# Mutating a nanobody against a branched-chain amino acid aminotransferase

Target, a Bacillaceae branched-chain amino acid aminotransferase, or possibly one domain of it: MKNHLEKAQKEGKVVLFEEELNYVRKEELLTEDNIVVGTTAERFSDLYMELANKETDEVVQENIDAIFLKEEVQYFEKNIDVYLYVETKAFEVIGVDSLSLEVDSVFKTYEVLCGLKAPKKKEKEIRSFMEEHLSGDETNYQLMFNGNDGIWDVNFSLEKVNSFHKNMEIGEALKLAYAFLFALQGSLTA

Starting nanobody (VHH): QVQLQESGGGLVQAGGSLRLSCAASGSIDDDYVLGWYRQAPGKQRELVAVIHGDSTRYADSVKGRFTISRDNAKNTVYLQMDSLRPEDTAVYYCNALPLGAGFVEYWGQGTQVTVSS

A model of the two together, with the target as the first chain:
């Protein structure tokens, strides 16, 4: 994340939204000369969503309309056999290529799954962040490093993130997951 | 920033009709997810209807009775409410979610709808 922001500043003006701006100021990463505030609107304009079967990974419904963002997350309790798959360029900022949202069939917990680009040597820092920012114990997340890709397979319980509630809308849940992963990546690159 | 102003609420007898309007201060386009929510006293706010582009979705309690529509030239969202029932009594709120704005939502101040038996 830090390197992405520094590269963008060298290429010209940097467009930030509130969470990114707060991070940049806290860490003193950029000069204020090139920051443009209030033009972060492009972060999610390319959002792609699909529903897929948990057991087969077969796509059940592709190109889901953004109207789905107004559905409550309890949709996944009522439709336990599917997961939501999400892509957007906004994930590049946090080193994530895609994100999945589901309810676990056994424990009935709301789970986020993603691949996180971070060095293997940062394992301790990732675990410390998870344990500090997820309520409960270490069973609320799983991490596995994939040496072939240099990517962490991450699973965490979204309902253990502060501000989660079961009647929140899917759009709100995705924003919460993004903010959590943004803060995680910021803690690794400082 | 978009400001939203609801109008068209009031008192109506059961079986009657009302049309709510929501005027936006800025231009709205097809990237906006636009909706109506309602909140009755002592209850949680609930989604009533939502529109994005040509797609619409309705709460089960209002299907077949309520119709959401939009007029982009007027920057206005409508909720046509037919066959009104006392349980439709609530404050109705307009909501806008521009997809390009990082999921920042805009809310109106609400308009009261009261359905008498």
């Amino acid at each position: 994340m830090k390197n992405h922001l520094e590269k963008a500043q060298k290429e010209g003006k940097v467009v930030l939204f509130e969470e990114e701006l707060n991070y940049v100021r806290k860490e003193e990463l950029l000069t204020e000369d090139n920051i443009v505030v209030g033009t972060t609107a492009e972060r999610f304009s390319d959002l792609y969503m699909e529903l897929a079967n948990k057991e087969t990974d077969e796509v059940v419904q592709e190109n889901i309309d953004a109207i789905f963002l107004k559905e409550e997350v309890q949709y996944f309790e009522k439709n336990i056999d599917v997961y939501l798959y999400v892509e957007t360029k906004a994930f590049e900022v946090i080193g994530v290529d895609s994100l999945s949202l589901e309810v676990d069939s056994v424990f009935k917990t709301y789970e986020v799954l993603c691949g996180l680009k971070a060095p293997k040597k940062k394992e301790k820092e990732i675990r410390s962040f998870m344990e500090e920012h997820l309520s409960g114990d270490e069973t609320n997340y799983q991490l596995m490093f994939n040496g072939n890709d240099g990517i962490w397979d991450v699973n965490f319980s979204l309902e253990k993130v502060n501000s989660f509630h079961k009647n929140m809308e899917i759009g709100e849940a995705l924003k919460l997951a993004y903010a959590f992963l943004f803060a995680l990546q910021g803690s690794l690159t400082a | 920033q978009v400001q939203l102003q609801e109008s068209g609420g009031g008192l109506v007898q059961a079986g009657g009709s009302l049309r709510l309007s929501c005027a936006a201060s800025g231009s709205i386009d097809d990237d906006y997810v636009l909706g109506w929510y309602r909140q009755a006293p002592g209850k949680q706010r609930e989604l009533v209807a939502v529109i994005h582009g040509d797609s619409t979705r309705y709460a089960d309690s209002v299907k077949g009775r309520f119709t959401i529509s939009r007029d982009n030239a007027k920057n206005t969202v409508y909720l046509q409410m037919d066959s009104l029932r006392p349980e439709d009594t609530a404050v109705y709120y307009c909501n806008a979610l521009p997809l390009g704005a990082g999921f920042v939502e805009y809310w109106g101040q609400g308009t009261q709808v009261t359905v008498s038996s």

Residues are numbered sequentially along each chain, without an antibody numbering scheme. Every structure and binding effect described here is computed, and none is measured.

The site combines helices and loops. The nanobody's Val33 (CDR1) and Val50 (CDR2) rest against the target's helical Ala66, Ile67 and Lys70, with the target's acidic loop residues Asp65, Glu71 and Glu169 nearby. CDR3 meets the target loop around Glu42 and Phe44, as well as helical Lys175. Each step mutates the best design so far, called the parent.

## Step 1: V50I, G100K, G102A

With V50I, G100K and G102A, predicted binding suffers badly. In the parent, Val50 packs against the target's Ile67 and Lys70, Gly100 forms a backbone hydrogen bond with the target's Glu42, and Gly102 only grazes the surface. All three mutations add bulk, so crowding is plausible, but the variant has no reliable pose in which to check.

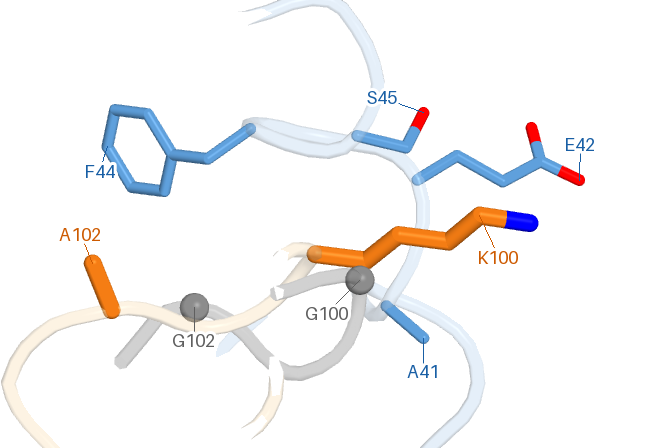
G100K and G102A, overlaid on the parent's pose near target Ala41, Glu42, Phe44 and Ser45, with old side chains gray, new ones orange and target residues blue. Each close-up shows one of several predicted models, with close polar atoms joined by dashes; only those that persist from model to model count as bonds in the text.

## Step 2: L97Y, A101G, E105D

The L97Y, A101G, E105D variant is predicted to bind far less strongly than the parent. In CDR3, Leu97 packs on the target's Lys70 and Glu105 forms a salt bridge with it, while Ala101 contributes little contact. A bulkier ring and a shorter acid could both disturb that arrangement, though the model cannot place the variant with confidence.

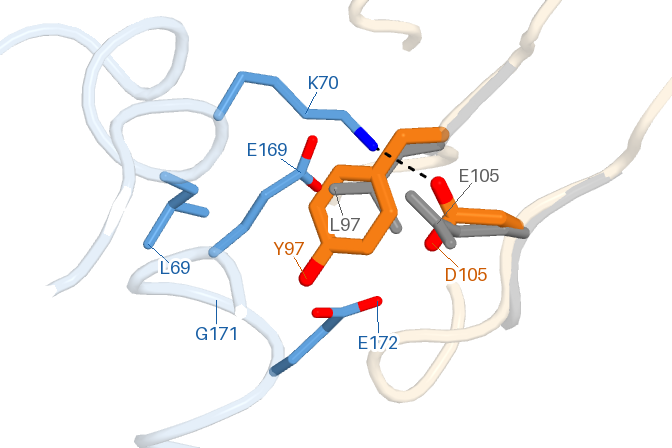
E105D and L97Y beside target Leu69, Lys70, Glu169 and Glu172.

## Step 3: S55V, L97H, E105K

According to the structural model, S55V, L97H and E105K decrease binding. The parent's Ser55, in CDR2, only brushes the target. Its Glu105 lies near the target's like-charged Glu169 and Glu172, which might suit a lysine, but the reversal gives up the salt bridge to target Lys70. With Leu97 also replaced and no dependable pose, the cause stays open.

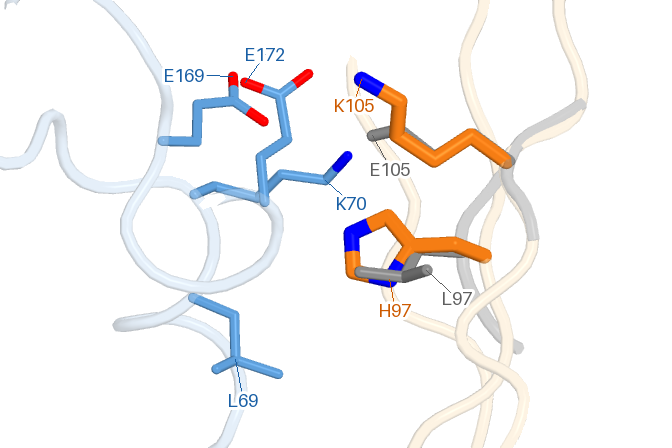
E105K and L97H, overlaid on the parent's pose near target Lys70, Glu169 and Glu172.

## Step 4: R57E, N95D, L97F

R57E, N95D and L97F sharply weaken predicted binding, leaving no clear pose. The parent's Arg57, in CDR2, forms a salt bridge with target Glu71, so a glutamate here probably exchanges attraction for repulsion. The other mutations alter two contacts with target Lys70: the hydrogen bond from Asn95 in CDR3 and the packing of Leu97.

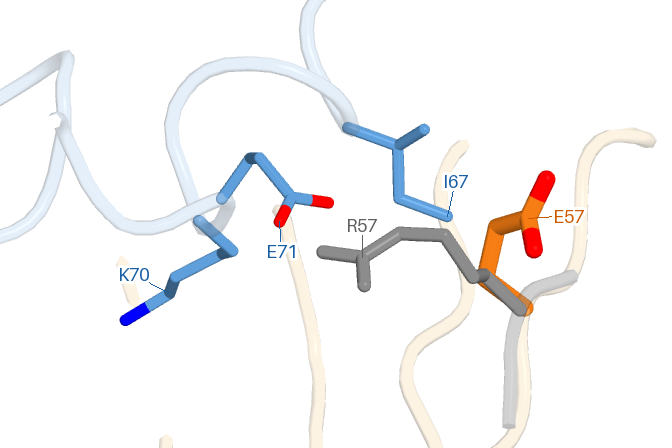
R57E beside target Ile67, Lys70 and Glu71.

## Step 5: G100S, G102D, F103Y

For G100S, G102D and F103Y, computed binding declines. The nanobody's Ser100 packs on target Thr40 in place of the backbone bond to Glu42, and its Asp102 gains contacts with target Phe17 and Lys175. The new Tyr103 keeps target Phe44 and Lys175 and adds Gly171, but loses Leu47 and Leu69. That lost hydrophobic packing may outweigh the gains.

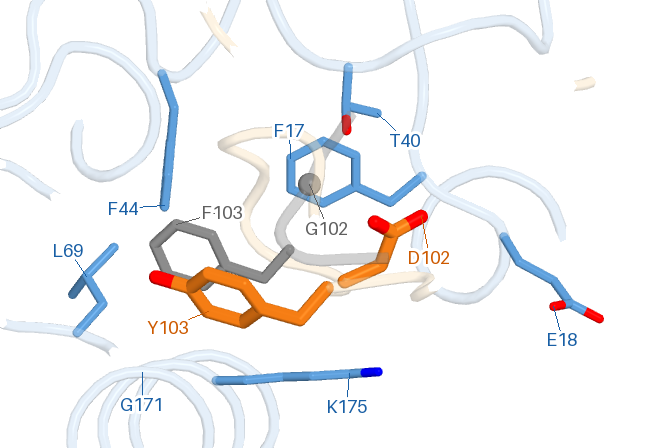
F103Y and G102D among target Phe17, Phe44, Leu69, Gly171 and Lys175.

## Step 6: L97I, G100E, G102S

The L97I, G100E, G102S variant is expected to bind much less strongly than the parent. Isoleucine branches closer to the backbone than leucine and may fit differently against target Lys70. Glutamate at position 100 also brings negative charge toward target Glu42. Both explanations are tentative, since no convincing complex emerges.

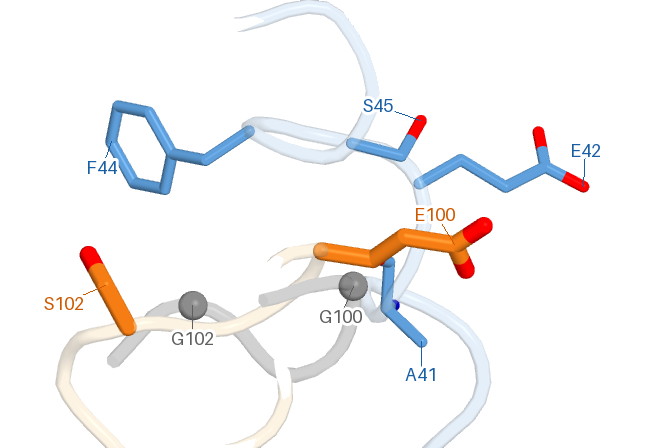
G102S and G100E, overlaid on the parent's pose near target Ala41, Glu42, Phe44 and Ser45.

## Step 7: R57S, L97W, F103V

In the model, R57S, L97W and F103V greatly decrease binding, and the pose becomes uncertain. Serine cannot form the salt bridge to target Glu71, and tryptophan needs more room beside target Lys70. Valine is probably too small to cover target Phe44, Leu47, Leu69 and Lys175 as Phe103 does. Any of these could account for the loss.

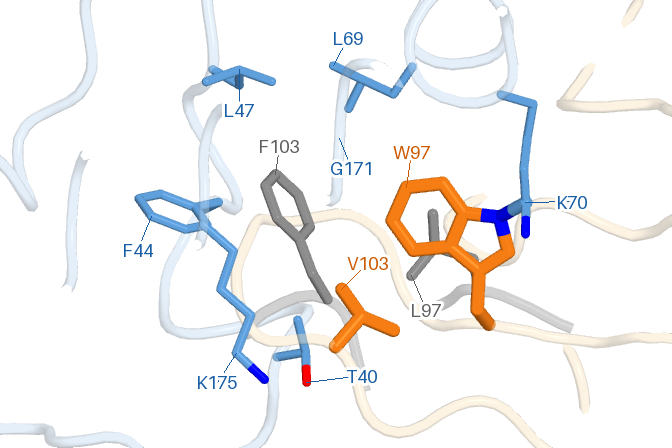
F103V and L97W among target Phe44, Leu47, Leu69, Lys70 and Lys175.

## Step 8: S55G, L99I, G100S

S55G, L99I and G100S leave predicted binding about unchanged. The nanobody's Gly55 makes little contact, much like the serine it replaces. In CDR3, Ile99 keeps target Ala66 and adds Leu47, while Ser100 trades the backbone bond to target Glu42 for packing on Ala41 and Ser45. These gains and losses may cancel, and the starting design remains the parent.

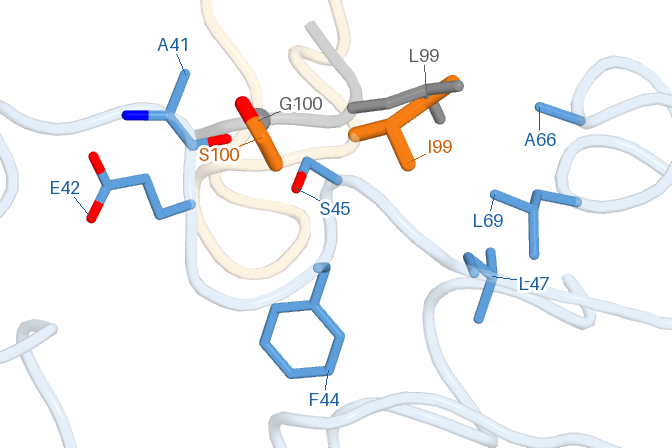
G100S and L99I near target Ala41, Glu42, Ser45, Leu47 and Ala66.

## Step 9: I51P

With I51P, predicted binding drops steeply and no trustworthy pose remains. The nanobody's Ile51 scarcely reaches target Ile67, so lost contact explains little. Proline restricts the backbone and removes an amide hydrogen, which may distort CDR2 and displace its contacting neighbors, Val50 and His52.

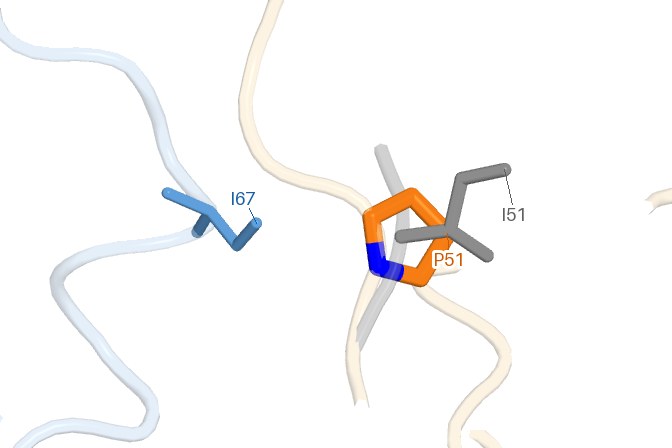
I51P, overlaid on the parent's pose beside target Ile67.

## Step 10: H52S

The H52S variant is predicted to bind far more weakly than the parent. His52, in CDR2, hydrogen bonds to target Asp65 and packs against both Asp65 and Ala66. Serine can also form hydrogen bonds, but probably lacks the reach and surface of the ring. The model finds no secure placement for the variant.

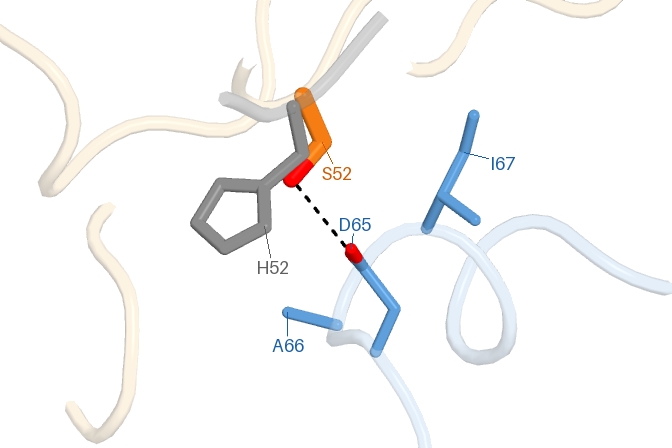
H52S beside target Asp65, Ala66 and Ile67.

## Step 11: L97N

According to the model, L97N greatly decreases binding and leaves the pose unresolved. This isolates a position that earlier changed only alongside others. Asparagine is similar in size but polar, and likely a poor partner for the hydrocarbon stem of target Lys70. Since nonpolar replacements also appear in weaker variants, leucine's shape may matter too.

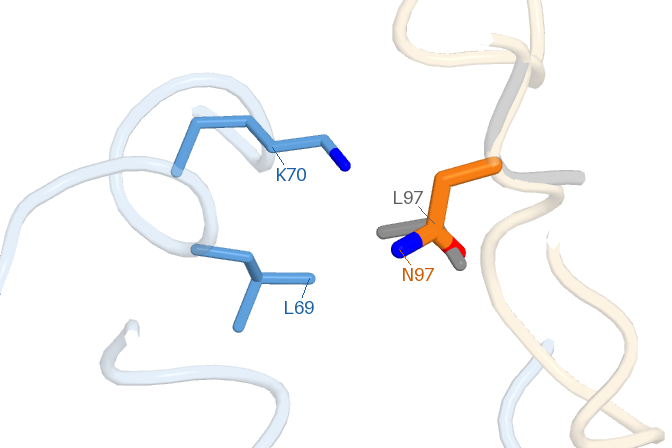
L97N, overlaid on the parent's pose beside target Leu69 and Lys70.

## Step 12: S55N, R57K, L99I

S55N, R57K and L99I strengthen predicted binding. Where Ser55 hardly made contact, Asn55 hydrogen bonds to target Asp65 and packs on Asp65 and Ile67. The nanobody's Lys57 preserves the salt bridge to target Glu71, and its Ile99 again adds target Leu47. The longer reach of asparagine is an appealing explanation, but no variant isolates it. All three mutations carry forward into the new parent.

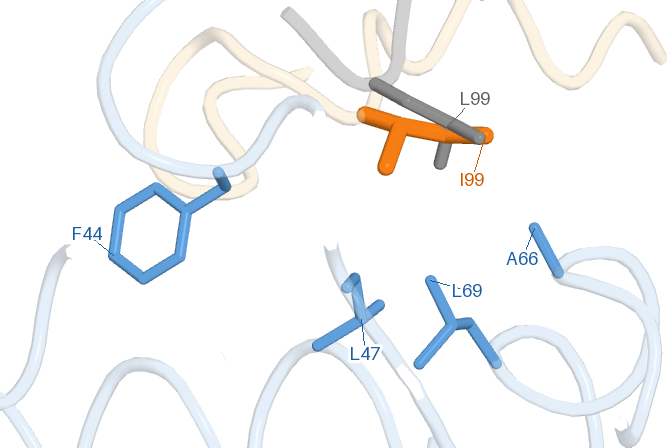
L99I among target Phe44, Leu47, Ala66 and Leu69.

## Step 13: V50Y, N55D, G100M

With V50Y, N55D and G100M, computed binding suffers heavily, and the complex is poorly defined. Aspartate replaces the nanobody's hydrogen-bonding Asn55 with a charge likely to repel target Asp65. Tyrosine may overfill Val50's place against target Ile67 and Lys70. Methionine may crowd the target loop from Thr40 to Ser45, which Gly100 skims in this parent.

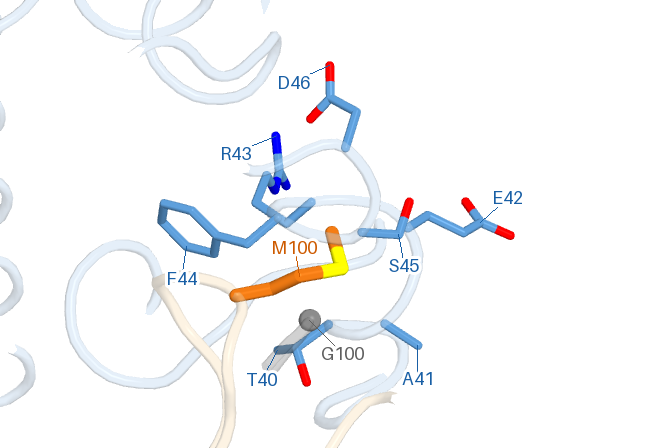
G100M, overlaid on the parent's pose along target Thr40 to Asp46.

## Step 14: K57R, A101G, V104A

The K57R, A101G, V104A variant is expected to bind less strongly than the parent. Arg57 keeps the salt bridge to target Glu71 and adds a hydrogen bond to the backbone of target Lys70, while the nanobody's Val33 gains packing on target Ile67. CDR3 positions 101 and 104 make only glancing contact before and after. The contacts do not explain the decline, though smaller side chains might loosen CDR3.

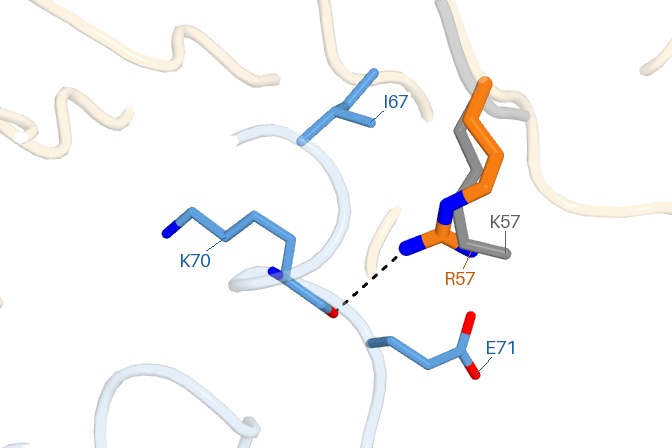
K57R beside target Ile67, Lys70 and Glu71.

## Step 15: G100S

In the structural model, G100S leaves binding essentially unaffected. The nanobody's Ser100 packs on target Glu42 and Ser45, which glycine only skimmed, and its framework Tyr37 gains packing on target Glu169. A small polar side chain seems to fit here, but the extra contacts bring no clear benefit and the mutation is not kept.

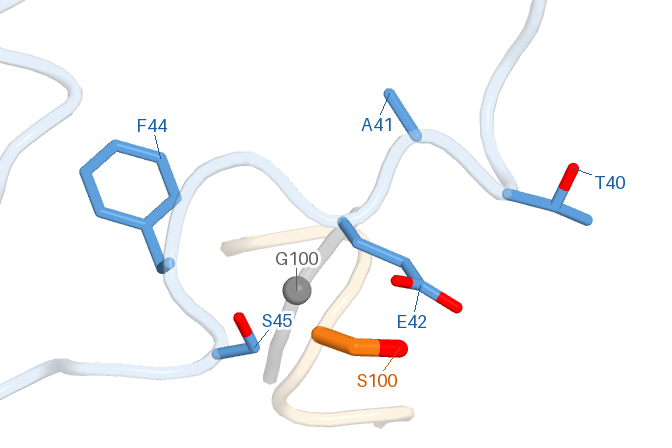
G100S beside target Thr40, Ala41, Glu42, Phe44 and Ser45.

## Step 16: V50I, G100L, E105N

V50I, G100L and E105N markedly weaken predicted binding. Neutral asparagine cannot maintain Glu105's salt bridge to target Lys70, and the other two mutations add bulk at the interface. As with lysine, glutamate and methionine, a large residue at position 100 accompanies an unreliable pose, although none of these is tested alone.

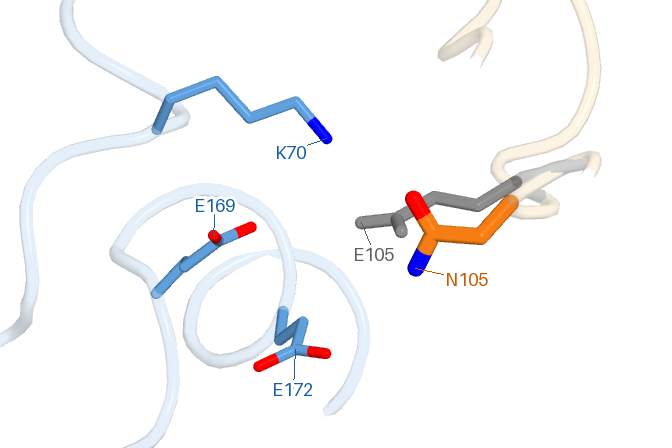
E105N, overlaid on the parent's pose near target Lys70, Glu169 and Glu172.

## Step 17: G100S, A101I, G102L

With G100S, A101I and G102L, predicted binding improves. Positions 101 and 102 previously made only faint contact. Now Ile101 packs on target Phe91, Leu174 and Tyr178, and Leu102 also meets Tyr178. Ser100 hydrogen bonds to target Arg43, while the nanobody's Phe103 loses target Phe44.

Because G100S alone has little effect, the added hydrophobic surface is the likelier source of the gain, though serine may help in combination. This variant becomes the parent.

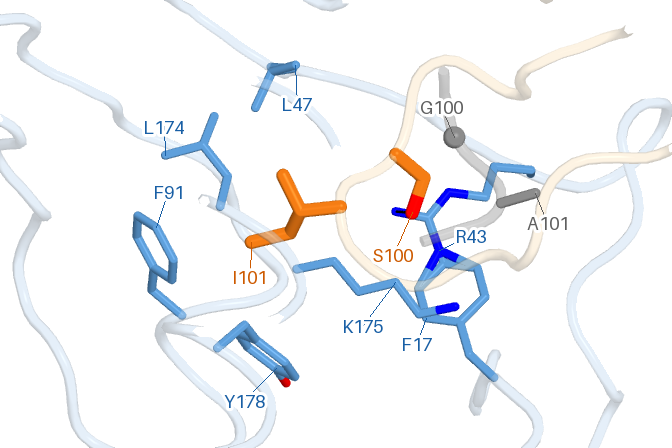
G100S and A101I near target Arg43, Phe91, Leu174 and Tyr178.

## Step 18: V33L

The V33L variant is predicted to bind more strongly than the parent. Leucine, in CDR1, keeps target Ala66 and Lys70 and exchanges Ile67 for Leu69. The pose shifts: the nanobody's Lys57 picks up target Ile67, and its Ser100 gains a backbone hydrogen bond with target Arg43 and packing on Ser45. Its Leu97 loses target Leu69 and Lys70, and its Glu105 moves clear of target Glu172. The longer side chain appears to reseat the interface, and V33L is kept.

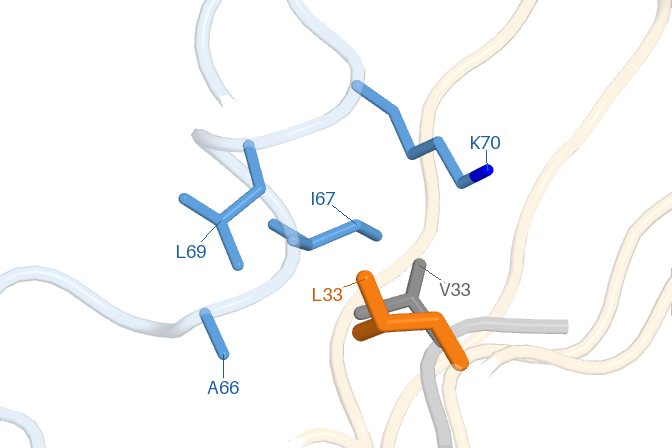
V33L among target Ala66, Ile67, Leu69 and Lys70.

## The resulting design

The best design overall: QVQLQESGGGLVQAGGSLRLSCAASGSIDDDYLLGWYRQAPGKQRELVAVIHGDNTKYADSVKGRFTISRDNAKNTVYLQMDSLRPEDTAVYYCNALPISILFVEYWGQGTQVTVSS

It carries V33L, S55N, R57K, L99I, G100S, A101I and G102L, and is predicted to bind far better than the start, with a confidently modelled interface. CDR3 sits differently than in step 17, so the partners of its individual side chains deserve some caution.

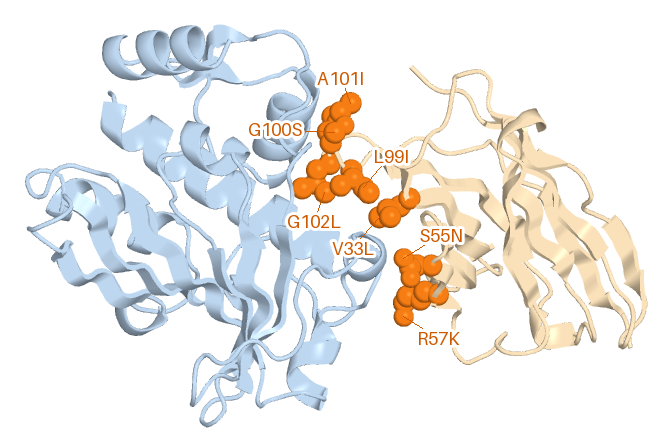
The final complex, with the target pale blue, the nanobody pale orange and side chains that differ from the start as orange spheres.

## What this target wants from a binder

The predictions favor surrounding the target's Lys70 with both nonpolar and polar partners. The nanobody's Leu33 and Val50 pack against it, Tyr37 and Asn95 hydrogen bond to it, and Glu105 forms salt bridges with it and with target Lys175. Beside it, Ile99 covers target Ala66. In CDR2, the models favor hydrogen bond donors with enough reach for target Asp65, namely His52 and Asn55, and a positive residue at 57 for target Glu71.

At the CDR3 tip, they favor a small residue at 100, where serine makes backbone hydrogen bonds with target Arg43 and Phe44, followed by hydrophobic side chains. In the final model, Ile101 meets target Thr40, Leu102 meets target Phe44 and Lys175, and Phe103 lies among target Glu19, Glu20, Tyr23, Phe44, Lys175 and Tyr178.

The clearest predicted penalties come from the single mutations I51P, H52S and L97N, although Leu97 loses its target packing in the final pose. Evidence from combined mutations also argues, less firmly, against acids at nanobody positions 55 and 57, larger residues at 50, anything bulky at 100, and replacing Phe103 or Glu105.